# Side-chain recognition in a minibinder for PTS sugar transporter subunit IIA

The target is PTS sugar transporter subunit IIA from *Enterocloster aldenensis*.

Target sequence: MLGIIATGHGNFATGMVSAVNLLAGGNPCVIPVDFEGTESEETLQRHLREAVDQLADCSSILFLTDILGGSPFKNAAVIKSAMENCSVLYGINLAMLVECVMRAQFPEQYEGNGWEESVRDILKSGMEMAGVF

Starting binder sequence: GLSPEDQALVEELIKYIRPGSRKAPRRWTNALEAAMGVNRDVTQAQVDAARDAPIDSDDNLLAAVAALPPEVRAGLREVARMLKRLE

Predicted starting complex, target first:
């Protein structure tokens, strides 16, 4: 199983997951974790740990974070440092999340590598979908 | 030399990295990258320079930490604090 934790400031995570559910259908291995303005970093850390625990049966976890250097990103980076088969993307857009959900529907294609070999392709695809018209 | 804070850091890093284990080089790299993630003063070049340090023993880990730029050590201290709060 390939797990996805979307995390960011305010309603970034729940908003992004709401959008991908409309576009690609629900996926129980996609967990949003918001960092709301009234919450402490300790509360964020607890929610992130709970999300990781919910995905304990996943062979690999990918964190999708809103911005480099924010508390969601920093905590994801620290959690990754203590885990096997964990990856972190930052500065994500909806296209990247859609790609992740699509790949998670076919986990056997990634079983040996988890997210590690895919993250560069996901980043590239998502950046190609951002631009100035 | 290492301050008492940096000596305590080495003790915590021994627990996470487990020097000499098969996965110690990956764990060392992950810790350095996390230090860069939590401390904007840490650069990719500093991480790359430290990545290949031998981590075959507790003494090698201590030497690797002592050789780090101060900002990288500060980042590692923050990583260790954050990891303890997550436990």
């Amino acid at each position: 199983m390939l797990g996805i934790i979307a995390t960011g400031h305010g309603n970034f995570a729940t908003g992004m997951v709401s959008a991908v559910n409309l576009l690609a259908g629900g996926n129980p291995c996609v967990i949003p974790v918001d960092f709301e303005g009234t919450e402490s970093e300790e509360t964020l850390q607890r929610h992130l740990r709970e999300a990781v625990d919910q995905l304990a049966d996943c062979s690999s976890i990918l964190f999708l974070t809103d911005i480099l250097g924010g508390s969601p990103f920093k905590n994801a980076a620290v959690i990754k440092s203590a885990m096997e088969n964990c990856s972190v993307l930052y500065g994500i857009n909806l296209a990247m999340l859609v790609e992740c959900v699509m790949r998670a529907q076919f986990p056997e294609q990634y079983e040996g590598n988890g997210w590690e070999e895919s993250v560069r392709d996901i980043l590239k695809s998502g950046m190609e979908m951002a631009g100035v018209f | 030399g290492l301050s008492p804070e940096d000596q305590a850091l080495v003790e915590e890093l021994i627990k996470y990295i487990r020097p000499g284990s098969r996965k110690a080089p990956r764990r060392w790299t992950n810790a350095l990258e996390a230090a860069m993630g939590v401390n904007r003063d840490v650069t990719q070049a500093q991480v790359d320079a430290a990545r290949d340090a031998p981590i075959d023993s507790d003494d090698n880990l201590l030497a690797a930490v002592a050789a780090l730029p101060p900002e990288v050590r500060a980042g590692l201290r923050e990583v260790a604090r954050m990891l303890k709060r997550l436990e």

All structures and binding outcomes described here are computed predictions, not laboratory measurements.

## 1. M to V at position 82

The starting design serves as the current lead, and this candidate shortens M82 in its helix 5. What the methionine touches is unclear, because the starting design has no reliable placement on the target. The candidate ranks worse, so M82 stays. Its own placement is also uncertain, leaving no contacts to explain the result.

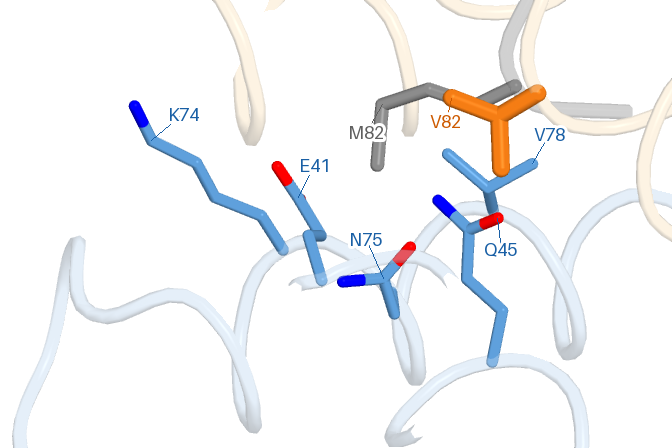
M to V at binder position 82, with the old side chain in gray, the new one in orange and target residues, including K74, N75 and V78, in blue. Throughout, dashed lines are the polar contacts of just the one model drawn; a bond that most other predictions lack is treated as absent in the text.

## 2. G to A at position 37

This edit adds a methyl group to binder G37 in helix 2, whose contacts are likewise unresolved. The candidate ranks better and becomes the current lead. The binder now takes a defined position, with A37 against target F73. Alanine probably helps both by steadying the helix and by offering the aromatic ring a small nonpolar surface.

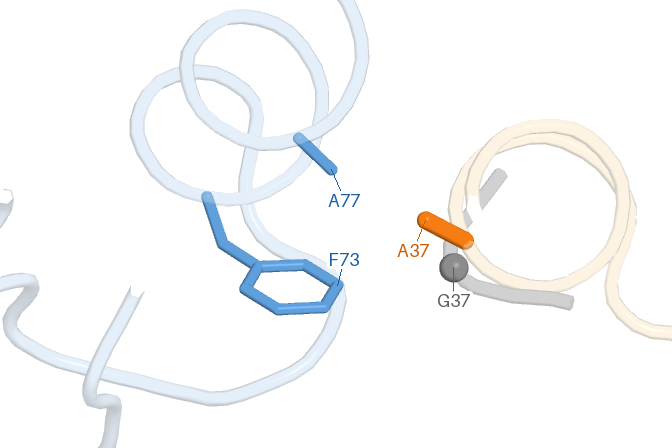
G to A at binder position 37, with target F73 and A77.

## 3. V to T at position 79

Binder V79, in helix 5, rests against target V78. Replacing it with threonine gives a candidate that ranks worse, and valine is retained. The complex can no longer be modelled with confidence. Since the two side chains have nearly the same shape, the likely cost is a hydroxyl group in a hydrophobic contact.

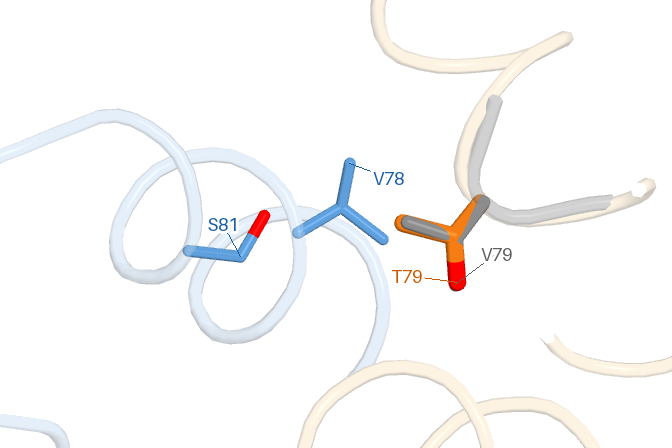
V to T at binder position 79, with target V78 and S81.

## 4. V to R at position 38

Arginine replaces binder V38, a helix 2 residue that just grazes target K74 and V78. The candidate ranks far worse and is set aside. No dependable binding arrangement emerges. A long, charged side chain may be hard to accommodate where valine fits, particularly beside a target lysine.

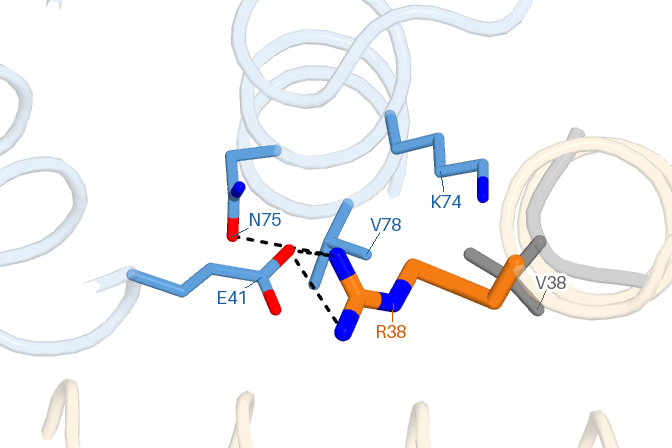
V to R at binder position 38, with target E41, K74, N75 and V78.

## 5. E to W at position 33

Binder E33, in helix 2, makes only glancing contact with target K80. With tryptophan in its place, the candidate ranks about the same, and the current lead is unchanged. W33 finds no lasting partner, while binder N30 loses its hydrogen bond to target K80. Position 33 seems to lie at the margin of the interface, where a large ring adds little.

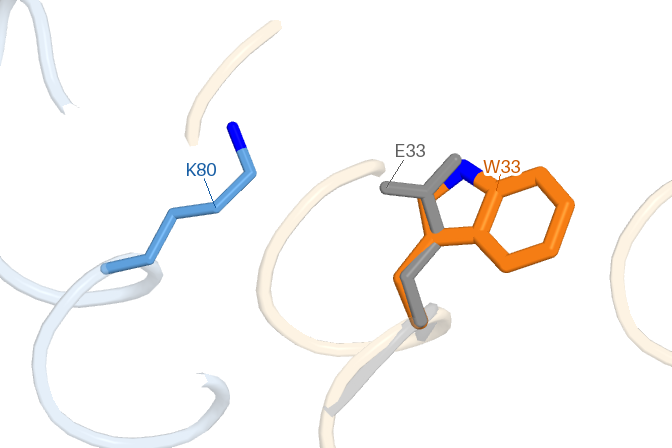
E to W at binder position 33, with target K80.

## 6. A to S at position 34

This edit puts a hydroxyl on binder A34, which sits in helix 2 against target V78. The result ranks worse, so alanine stays. The binder's position becomes uncertain. As at position 79, a plausible reason is that a polar group facing target V78 gives up water without gaining a hydrogen bond in return.

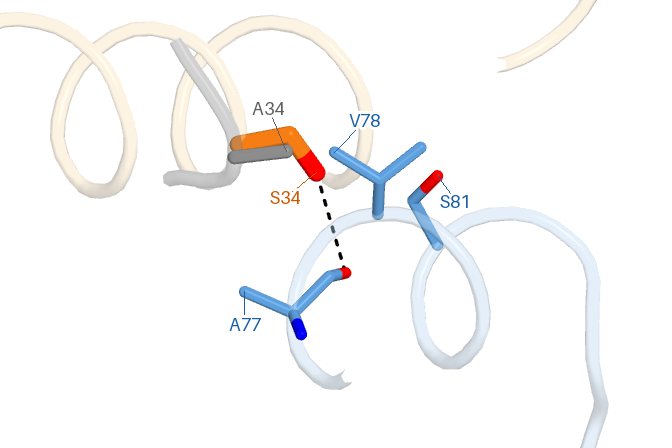
A to S at binder position 34, with target A77, V78 and S81.

## 7. A to W at position 37

Binder A37 meets target F73 with a methyl group, and this candidate substitutes the double ring of tryptophan. It ranks worse, and A37 is kept. The prediction gives no trustworthy placement for the new ring. With alanine ahead of both glycine and tryptophan, the site appears to reward a small side chain while lacking room for a bulky one.

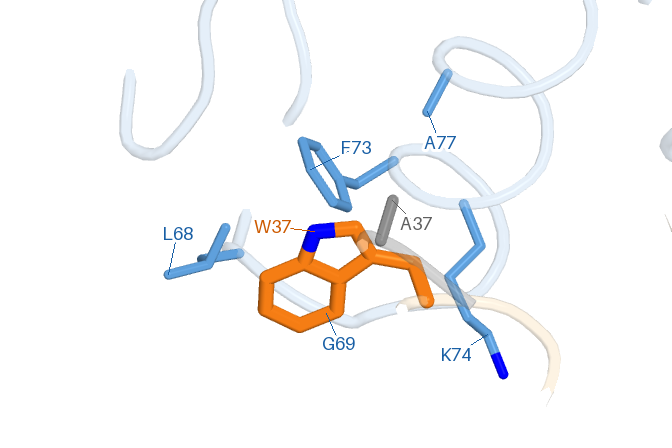
A to W at binder position 37, with target residues including F73, K74 and A77.

## 8. N to Q at position 30

Binder N30, in helix 2, forms a hydrogen bond with target K80 and lies against target S81. Lengthening it to glutamine leaves the ranking essentially level, and the edit is not carried forward. Q30 hydrogen-bonds to the backbone of target K80 and still meets S81. Either amide can apparently do much the same job.

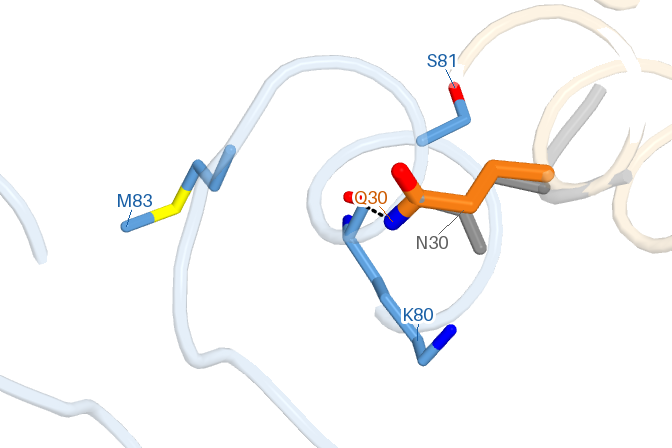
N to Q at binder position 30, with target K80, S81 and M83.

## 9. M to E at position 82

In the current lead, binder M82 lies against target N75 and V78. A candidate with glutamate here ranks worse, so methionine remains. Its contacts cannot be assigned reliably, but a charge beside target V78 is probably costly. Valine also ranks below methionine in the starting design, which suggests that this position needs reach as well as nonpolar character.

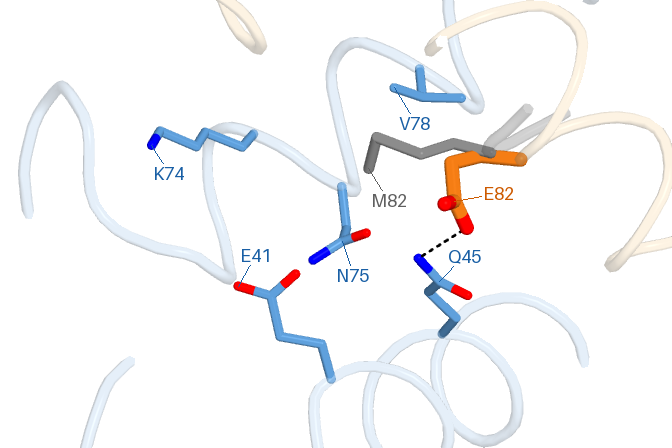
M to E at binder position 82, with target residues including E41, N75 and V78.

## 10. L to M at position 86

Methionine takes the place of binder L86, which touches target Q45 and I79 from helix 5. Ranking better, this candidate becomes the current lead, with A37 still in place. M86 keeps both contacts and also reaches target N75, while its backbone forms a hydrogen bond with target R49. The flexible, unbranched chain may follow this surface more closely than leucine can.

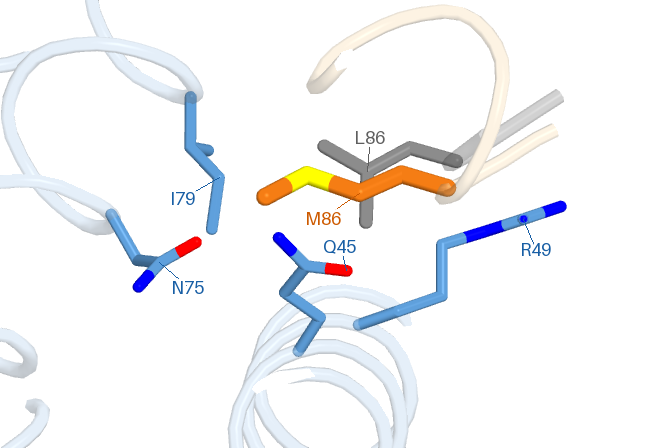
L to M at binder position 86, with target Q45, R49, N75 and I79.

## 11. V to E at position 38

Binder V38 now rests against target K74, and this edit changes it to glutamate. The candidate ranks far worse, and valine stays. Although glutamate could in principle pair with the lysine, no well-defined complex is predicted. Both charges fare badly here, so the likelier requirement is a compact, nonpolar side chain, perhaps to meet the hydrocarbon stem of target K74.

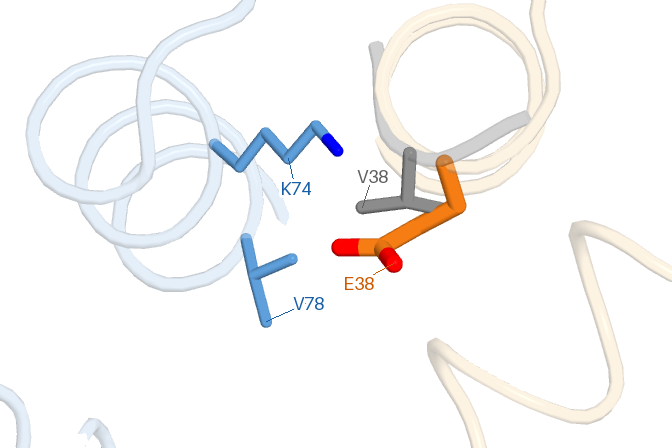
V to E at binder position 38, with the variant laid onto the earlier design's pose beside target K74 and V78.

## 12. A to G at position 67

Binder A67 lies in helix 4 and has no persistent contact with the target. Trimmed to glycine at this position, the design ranks worse, and the edit is dropped. G67 has no steady partner either, so the contacts do not explain the difference. Glycine may loosen the helix and with it the fold that supports the binding face.

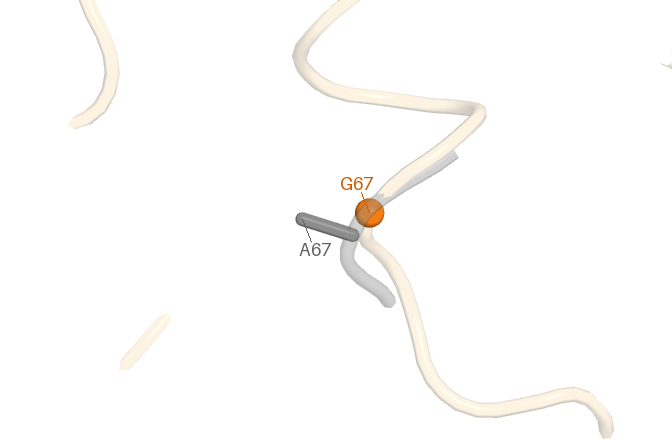
A to G at binder position 67, with no target residue near enough to be drawn.

## 13. L to N at position 83

Asparagine replaces binder L83, which leans on target V78 from helix 5. This candidate ranks worse and is not kept. N83 forms a hydrogen bond with target R49, and binder M86 gains contact with target R46. However, M86 leaves target I79, and binder A34 parts from target V78. The new interactions apparently fail to repay the lost hydrophobic packing.

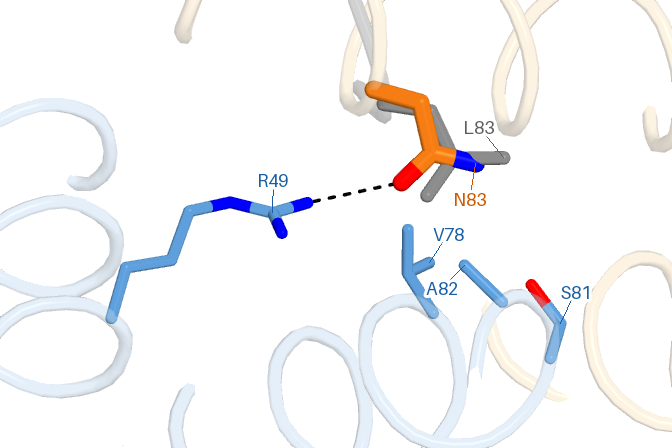
L to N at binder position 83, with target R49, V78, S81 and A82.

## 14. A to W at position 31

Binder A31, in helix 2, only brushes target S81. With tryptophan here the candidate ranks far better and becomes the current lead, carrying W31 alongside A37 and M86.

W31 lies against target S81 and hydrogen-bonds to its backbone, and binder L83 gains contact with target A82. Binder N30 trades its hydrogen bond with target K80 for simple packing and loses touch with S81, while binder K23 separates from target E84. The indole probably spans a gap that alanine cannot fill, supplying both a broad surface and a hydrogen-bond donor.

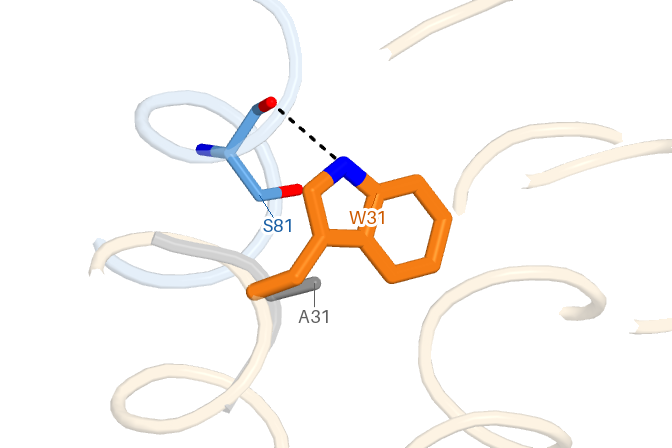
A to W at binder position 31, with target S81.

## 15. L to W at position 83

This edit enlarges binder L83, now in contact with target V78 and A82, to tryptophan. The candidate ranks far worse, so leucine is retained.

W83 keeps both partners and adds a hydrogen bond to target S81. Binder K23 and N30 revert to the contacts they make before W31 is introduced, and binder Y16 loses its contact with target A82. The local contacts alone do not account for so large a drop, but the bulky ring may disturb how the rest of the binder sits.

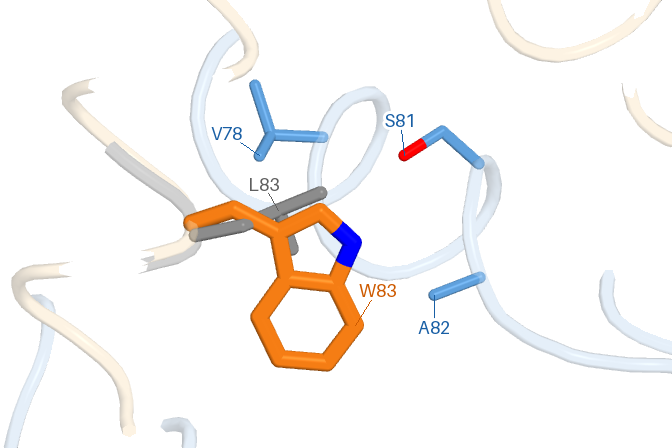
L to W at binder position 83, with target V78, S81 and A82.

## 16. W to S at position 31

Serine replaces binder W31, which presses against target S81 and bonds to its backbone. The result ranks far worse, and the current lead stands. S31 holds no stable contact, the binder shifts on the target, and binder N30 loses touch with target K80. Serine can donate a hydrogen bond, but like alanine it is probably too short to anchor this part of the interface.

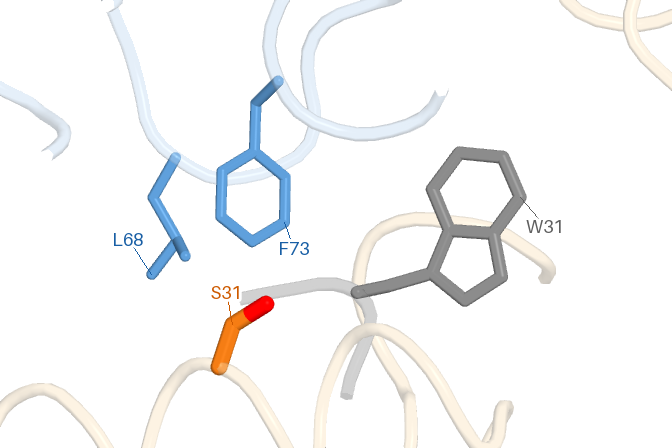
W to S at binder position 31, with the old binder laid onto the new pose and target L68 and F73 drawn.

## The best design and what the target asks of a binder

The best design carries three edits: G to A at position 37, L to M at position 86 and A to W at position 31. It ranks far better than the starting design, and its interface is predicted with confidence.

Final binder sequence: GLSPEDQALVEELIKYIRPGSRKAPRRWTNWLEAAMAVNRDVTQAQVDAARDAPIDSDDNLLAAVAALPPEVRAGLREVARMLKRME

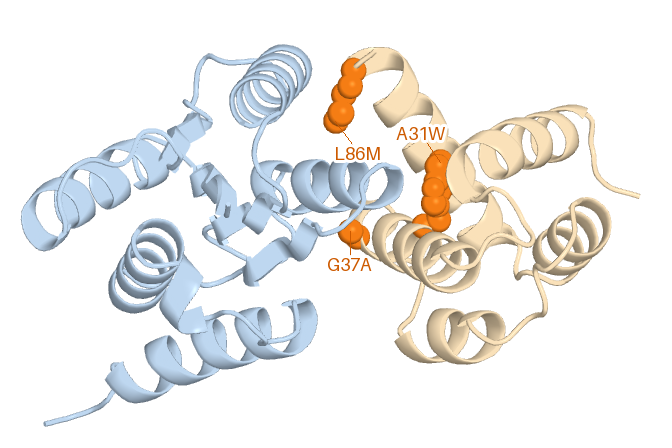
The whole final complex, with the target in pale blue, the binder in pale orange and the side chains that differ from the start as orange spheres.

The predictions favor a binder whose helices 2 and 5 present a largely nonpolar face to the target stretch from F73 to A82. Binder V79, M82 and L83 gather around target V78, and binder M86 extends the patch to target Q45, N75 and I79. Binder Y16 joins L83 at target A82, and binder R26 and R27 form salt bridges with target E116 and E84, respectively, although no edit tests positions 16, 26 or 27.

The preferred size differs from site to site along the binder. Position 31 favors tryptophan, with the reach and ring NH to engage target S81, whereas positions 34 and 37 favor alanine. Valine suits positions 38 and 79, leucine suits 83, and flexible methionine suits 82 and 86. Position 30 accepts either amide, and position 33 tolerates glutamate or tryptophan.

The predictions disfavor either charge at binder position 38, glutamate or a short branched chain at 82, polar replacements at 34, 79 and 83, tryptophan at 37 or 83, small residues at 31, and glycine at helical positions 37 and 67. They favor an added hydrogen bond when the surrounding hydrophobic fit is preserved.